# A minibinder on the surface of ribosomal protein uL10

The binder covered a patch of helices, loops and an exposed strand on bacterial large ribosomal subunit protein uL10, where valines and a proline lay among lysines and arginines. All structures and outcomes described here came from computation, and none was measured.

Target sequence: MDRATKEARVDYLREALSSAESVILTGVSGLTVAEVSDLRGKLHEAGVNYKVVKNTLAKLAIRDGDMNVIADDFKGPTAIAWSDDPVAPAKILKNFQKDLEKFEIKAGFNAGNRLDLDQIKALADLPSLDELRSQLLGTIEGVTGKLLAQVNAPASNLVGVLQAKIDKDKEAA

Starting binder: GPMSPEARAARARLRELKRRVKNGEFDDNPDDAYIELINLVKKIYGDIDDDDYDDFFDAFDDLFD

Predicted complex (target, then binder):
């Protein structure tokens, strides 16, 4: 692969990932084409992109930004799921892993923070962005814009909410 | 030393995979070829580092010209 082609692929990944609200890394080793095709279809129905990547190029694409916190998670054969919906990738990948235990979820990135598997599972339990917007508009008029800004904003707020839910779930167990 | 029967079969499948790519079987979904490649490479070589996987990906990228 020549230098110009490498640079173009790195630029593509940098642009695609920098605009994403949610990014999740998965393993692909040991999956059949039929299994990956099934997952790809489910992700496509939800508007989630999914692509097998070269780890060295993906690491270059994220090196100079906030996403560099997941650089070390690009080990072994990797695919990236990403979307403008902060929850859809987590929901679909968690449900897929429930049906296929060998499927590996490596890490995620949301709102400037690395997500571990527990945080990804907690993210998967949140309402979809569209569902949350509908619920807020239908429930409380005066709070709608402020809550949506907190949910939609990248920020430590979402990670803090996820961690609080994880902590609460562990105490209730 | 001699190659295991499993590795020999995987090398034959890798040569066949290369032919299938050249014949356009994966033009609509190139990632399917990479999935098969990843699994065959693991059978032949075991766990290999990311630089070696990149070399295999580069070789398959050239087939999609």

From the binder's second helix, Asp31 and Asp32 formed salt bridges with target Lys51 and Arg40, Ile35 sat among the target's valines, and Asn39 hydrogen-bonded to a target loop. From its third helix, Asp50 and Asp54 bonded to target Asn55 and Thr56, while Asp58 and Asp61 paired with target Lys54 and Arg9.

Each mutant was built on and compared with the baseline, the best design up to that point. Residues belong to the binder unless identified as the target's.

## 1. Tyr53Gln and Phe57Asn

With Tyr53Gln and Phe57Asn, the mutant ranked lower, and the starting design remained the baseline. In the third helix, Tyr53 had rested on target Pro77, whereas glutamine only grazed target Gly76. Asn57 still lay against target Lys54. Trading two aromatic rings for amides may have cost nonpolar contact, though the share of each mutation was unknown.

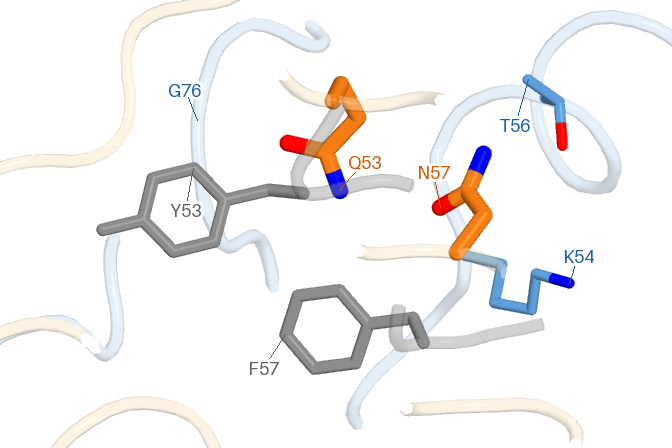
Tyr53Gln and Phe57Asn near target Lys54, Thr56 and Gly76, with the old binder laid onto the new pose, old side chains gray, new ones orange and target residues blue. Only one of the repeated predictions is pictured each time, with dashes for its possible hydrogen bonds; some don't hold up in repeat predictions, and the text doesn't count them.

## 2. Asp51Ser and Tyr53Trp

Asp51Ser and Tyr53Trp left the ranking about the same and were not kept. Neither residue at position 51 made lasting contact with the target, and tryptophan lay on target Pro77 as tyrosine had. The larger ring apparently found little more to engage.

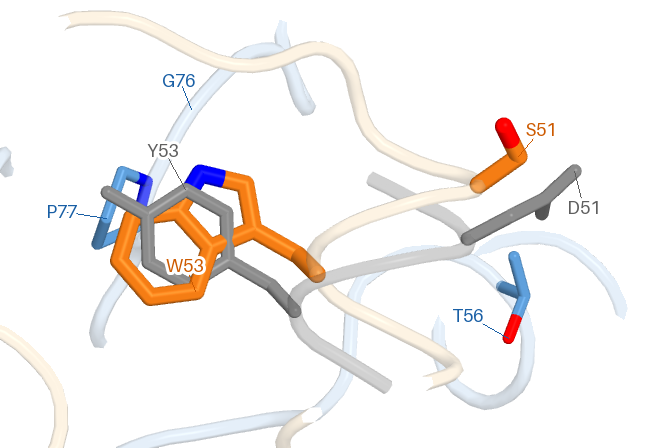
Tyr53Trp and Asp51Ser with target Thr56, Gly76 and Pro77.

## 3. Ile35Leu and Phe57Leu

The calculation disfavored Ile35Leu with Phe57Leu, so the baseline stood. Leu35 retained contact with target Val28, Val33 and Val36 but lost target Val52, while Leu57 stayed on target Lys54. Altered branching at 35 or the missing ring at 57 may have loosened the fit, despite new salt bridges from Asp58 and Asp61.

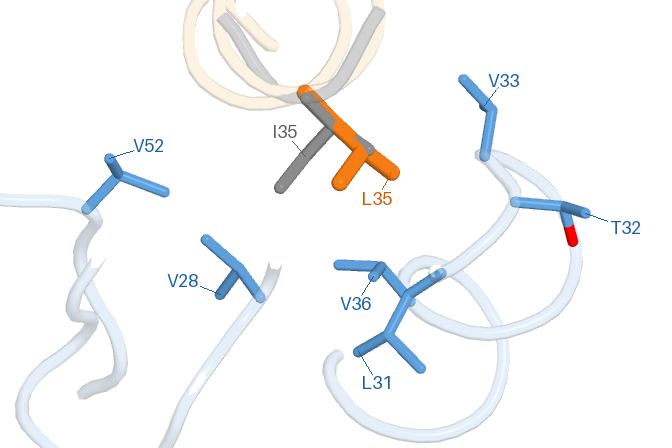
Ile35Leu among target Val28, Val33, Val36 and Val52.

## 4. Glu36Leu and Lys42Gln

The predicted effect of Glu36Leu and Lys42Gln was positive, and this mutant became the baseline. Both second-helix positions kept their partners: Leu36 leaned on target Val33, and Gln42 hydrogen-bonded to target Ser29. Leucine plausibly suited a valine neighbor better than glutamate did, and glutamine offered a hydrogen bond without bringing positive charge to a basic surface. Either could have supplied the gain.

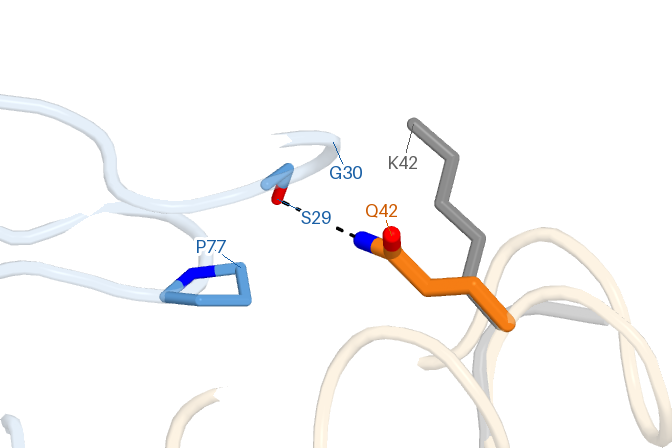
Lys42Gln beside target Ser29, Gly30 and Pro77.

## 5. Asn39Ser and Asp58Gln

The modelled interaction got weaker with Asn39Ser and Asp58Gln, and both were dropped. Asn39 had hydrogen-bonded to the backbone of target Gly30 and Leu31; serine, probably too short, made no stable contact. Gln58 touched target Met1 but replaced the salt bridge to target Lys54 with a hydrogen bond, so both helices gave something up.

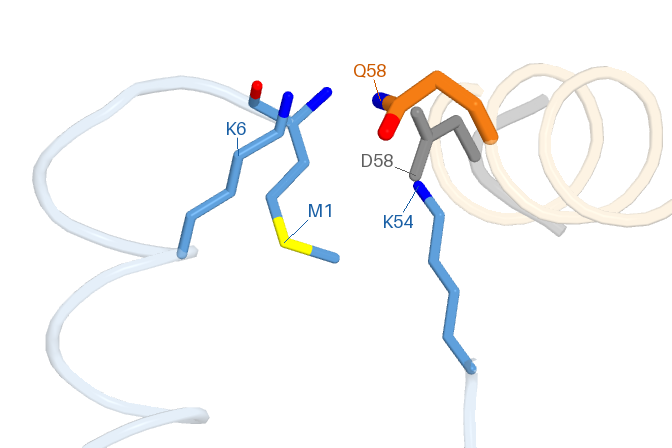
Asp58Gln with target Met1, Lys6 and Lys54.

## 6. Asp31Glu and Tyr34Val

The mutant carrying Asp31Glu and Tyr34Val ranked far lower and was discarded. In the baseline, Asp31 had engaged target Lys51 and the backbone of target Val52, a residue that Tyr34 only brushed. The mutant could not be placed reliably on the target, leaving no new contacts to explain the fall.

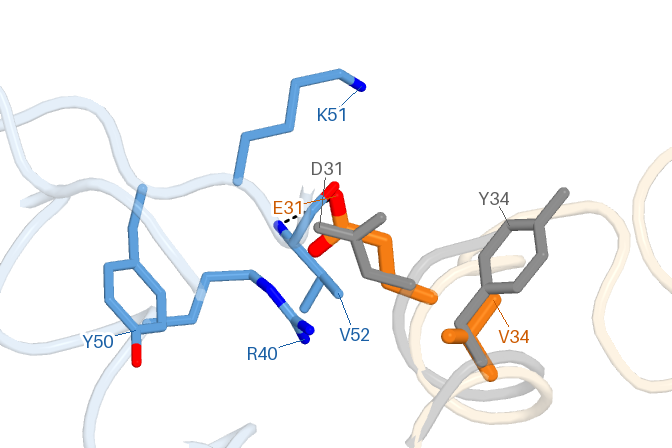
Asp31Glu and Tyr34Val with target Arg40, Tyr50, Lys51 and Val52.

## 7. Asn39His and Phe57Leu

Asn39His with Phe57Leu had a strongly negative predicted effect, leaving the baseline in place. Histidine lost the backbone hydrogen bonds to target Gly30 and Leu31, while Leu57 remained against target Lys54. Elsewhere, Asp50 lost its bond to target Asn55. Since both a smaller and a larger polar residue had let go of the loop, asparagine's particular geometry seemed to matter.

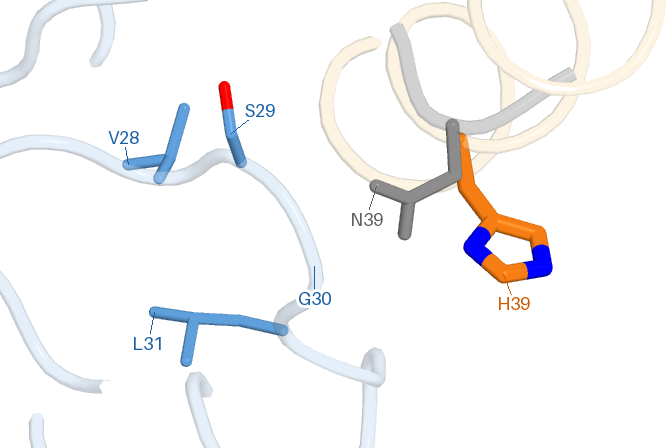
Asn39His beside target Val28, Ser29, Gly30 and Leu31.

## 8. Asp54Gln and Phe57Leu

Asp54Gln and Phe57Leu were disfavored by the calculation and set aside. Asp54 had hydrogen-bonded to target Thr56, but glutamine shifted to the backbone of target Asn55. Leu57 again met target Lys54. Every mutant containing Phe57Leu had ranked lower, yet it always had a companion mutation, so its own cost stayed uncertain.

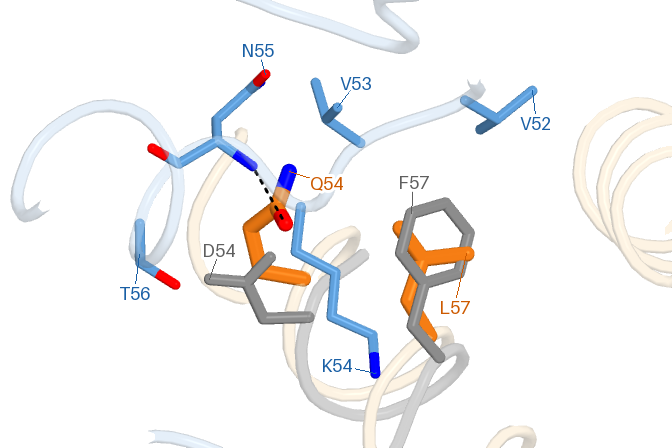
Asp54Gln and Phe57Leu along target Val52 through Thr56.

## 9. Asp27Gln and Leu37Met

With Asp27Gln and Leu37Met, the modelled interaction got stronger, and both were carried forward. Neither position 27, in a loop, nor position 37, in the second helix, held a persistent target contact before or after. Elsewhere, Phe57 gained contact with target Val52 and Ile35 lost target Val28. The contacts did not account for the improvement.

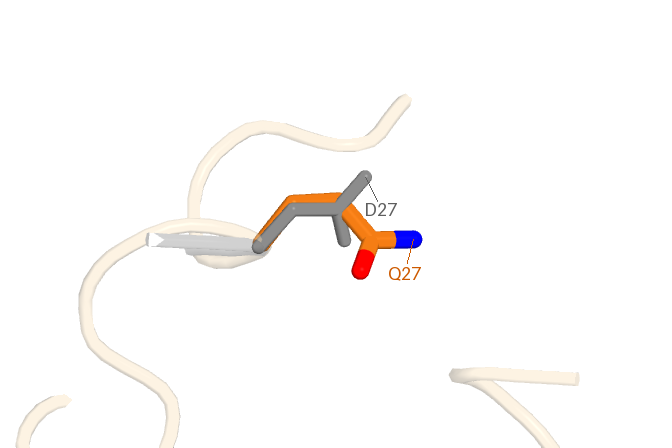
Asp27Gln, with no target residue near enough to be drawn.

## 10. Asp31Glu and Asp62Trp

The calculation heavily disfavored Asp31Glu with Asp62Trp, and neither was retained. Glu31 preserved the salt bridge to target Lys51 but lost both the backbone hydrogen bond and the packing at target Val52. Position 62 had no settled target contact in either form. Charge alone therefore seemed insufficient at 31: one extra methylene probably put the carboxylate out of register with the strand.

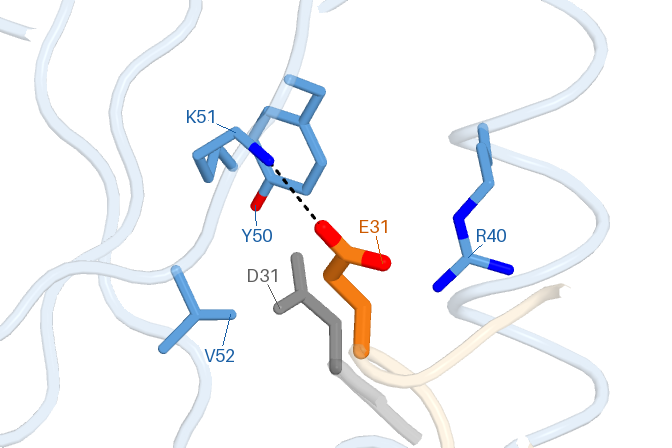
Asp31Glu near target Arg40, Tyr50, Lys51 and Val52.

## 11. Asp31Phe and Gln42Met

Asp31Phe and Gln42Met gave a lower-ranking mutant, so the baseline held. The phenyl ring spread over target Val36, Arg40, Tyr50, Lys51 and Val52 but could not reproduce aspartate's salt bridge or backbone bond. Methionine lost the hydrogen bond to target Ser29 and scarcely reached it. Broader packing apparently did not repay these polar losses.

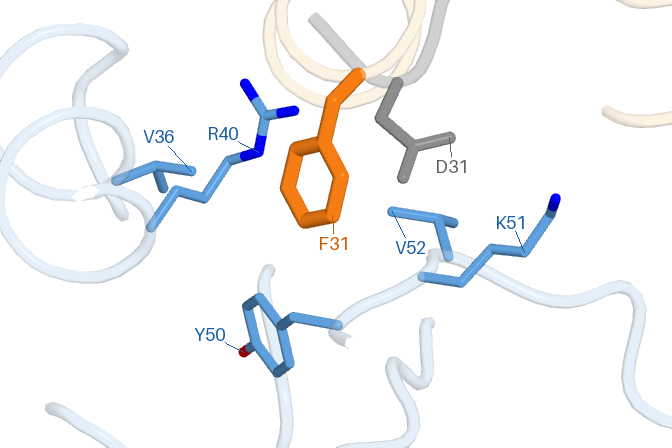
Asp31Phe with target Val36, Arg40, Tyr50, Lys51 and Val52.

## 12. Asp54Glu and Asp61Pro

For Asp54Glu and Asp61Pro, the predicted effect was negative, and the pair was dropped. Glu54 kept a hydrogen bond to target Thr56 and also bonded to the backbone of target Asn55 and Thr56. Pro61 forfeited the salt bridge to target Arg9. That loss, along with proline's tendency to disrupt helices, was a plausible cause, though Glu54 could also have contributed.

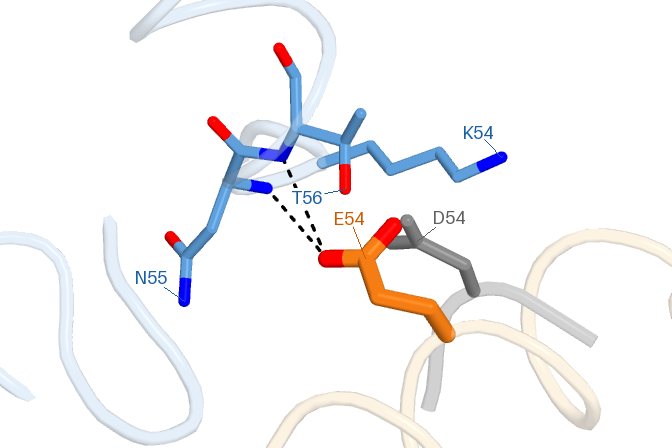
Asp54Glu beside target Lys54, Asn55 and Thr56.

## 13. Ile35Thr and Asp61Tyr

Ile35Thr and Asp61Tyr made the modelled interaction much weaker and were not adopted. Ile35 had nestled against target Val36 and Val52, whereas the smaller, more polar threonine touched target Leu31 instead. Tyr61 merely skimmed target Arg9. Losing a hydrophobic anchor and a salt bridge together could explain the size of the drop.

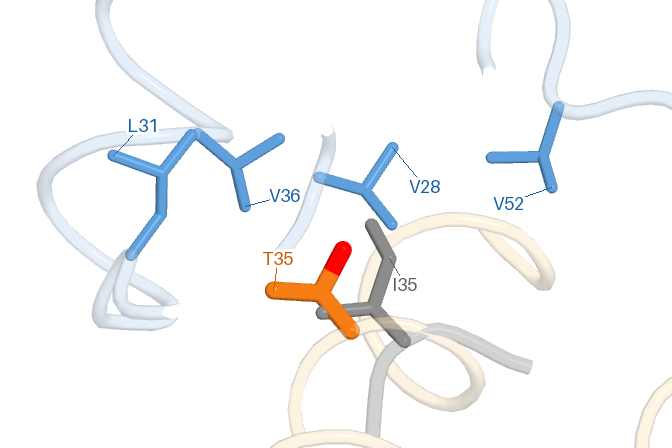
Ile35Thr among target Val28, Leu31, Val36 and Val52.

## 14. Asp32Trp and Asp54Gln

With Asp32Trp and Asp54Gln, the design ranked far lower, and the baseline was unchanged. Tryptophan covered target Val33, Val36, Ser37 and Arg40 but gave up the salt bridge to that arginine. Gln54 lost the hydrogen bond to target Thr56 and the packing against target Lys54. Added bulk again seemed a poor substitute for well-placed carboxylates.

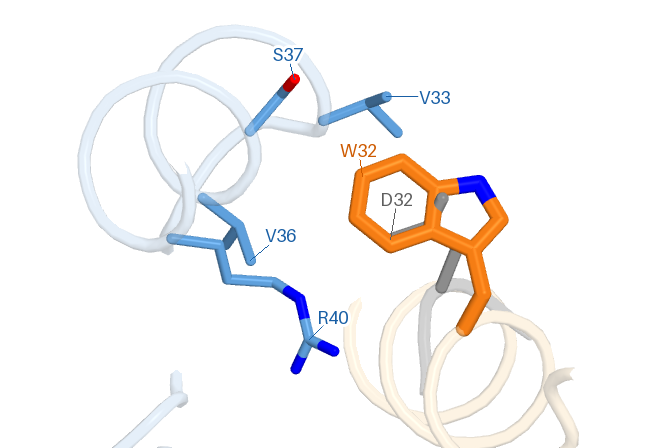
Asp32Trp with target Val33, Val36, Ser37 and Arg40.

## 15. Asp58Asn and Asp62Asn

The predicted effect of Asp58Asn and Asp62Asn was negative, so neither was kept. Asn58 held target Lys54 through a hydrogen bond in place of a salt bridge, and position 62 gained only a glancing touch on target Met1. Because asparagine nearly matches aspartate in shape, the result suggested that negative charge was useful on this part of the third helix.

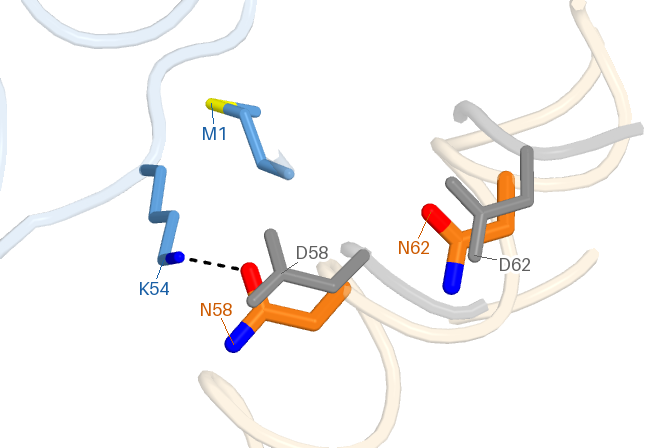
Asp58Asn and Asp62Asn near target Met1 and Lys54.

## 16. Tyr53Met and Asp65Gln

Tyr53Met and Asp65Gln were favored by the calculation and entered the baseline. Methionine made only marginal contact with target Pro77, where tyrosine had packed, and the terminal position 65 had no regular target partner either way. The contacts left the gain unexplained, but indicated that an aromatic ring at 53 was dispensable.

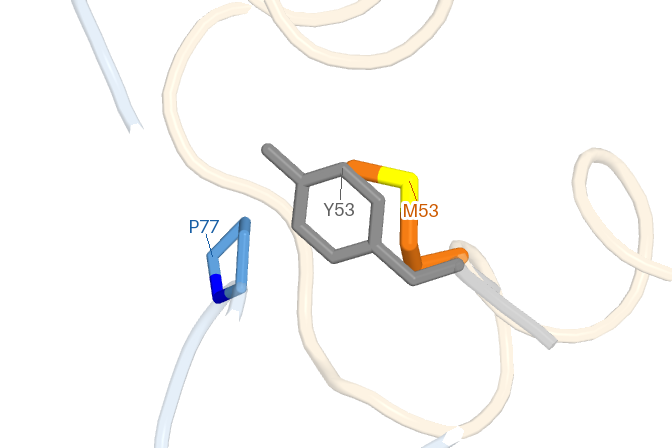
Tyr53Met beside target Pro77.

## The final design

The last mutant was the best overall and ranked far higher than the start, with a confidently predicted interface. It carried Asp27Gln, Glu36Leu, Leu37Met, Lys42Gln, Tyr53Met and Asp65Gln.

Final binder: GPMSPEARAARARLRELKRRVKNGEFQDNPDDAYILMINLVQKIYGDIDDDDMDDFFDAFDDLFQ

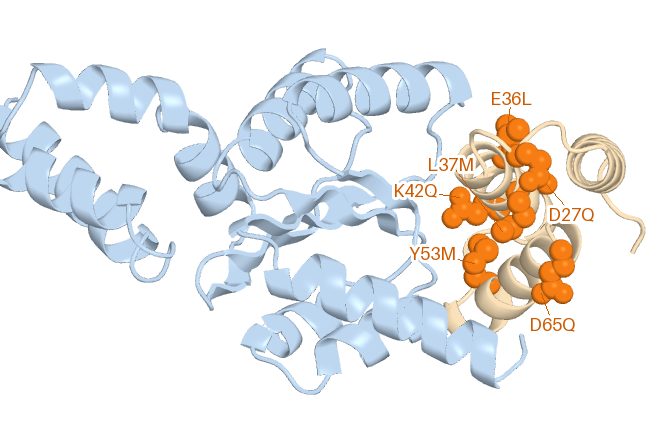
The whole final complex, with the target pale blue, the binder pale orange and side chains that differ from the start as orange spheres.

## What the predictions favored against uL10

Because mutations came in pairs, preferences at single positions remained inferences. On the second helix, the predictions favored short acids at 31 and 32, facing target Lys51 and Arg40, with Asp31 also reaching the backbone of target Val52. They favored isoleucine at 35 and leucine at 36 against the target's valines, asparagine at 39 for the backbone of target Gly30 and Leu31, and a neutral hydrogen-bonding side chain at 42 for target Ser29.

On the third helix, the preferred design kept Asp54 at target Thr56, Phe57 across target Val52 and Lys54, and acids at 58 and 61 opposite target Lys54 and Arg9. Asp50 bonded to target Asn55 and Gly76 but was never varied. Each improvement removed an acid that formed no salt bridge with the target, suggesting that the placement of charge mattered more than its total.

By these predictions, the changes to avoid were removing the salt-bridging acids, even in exchange for wider aromatic packing, altering side-chain reach at 31 or 39, and putting a polar residue at 35.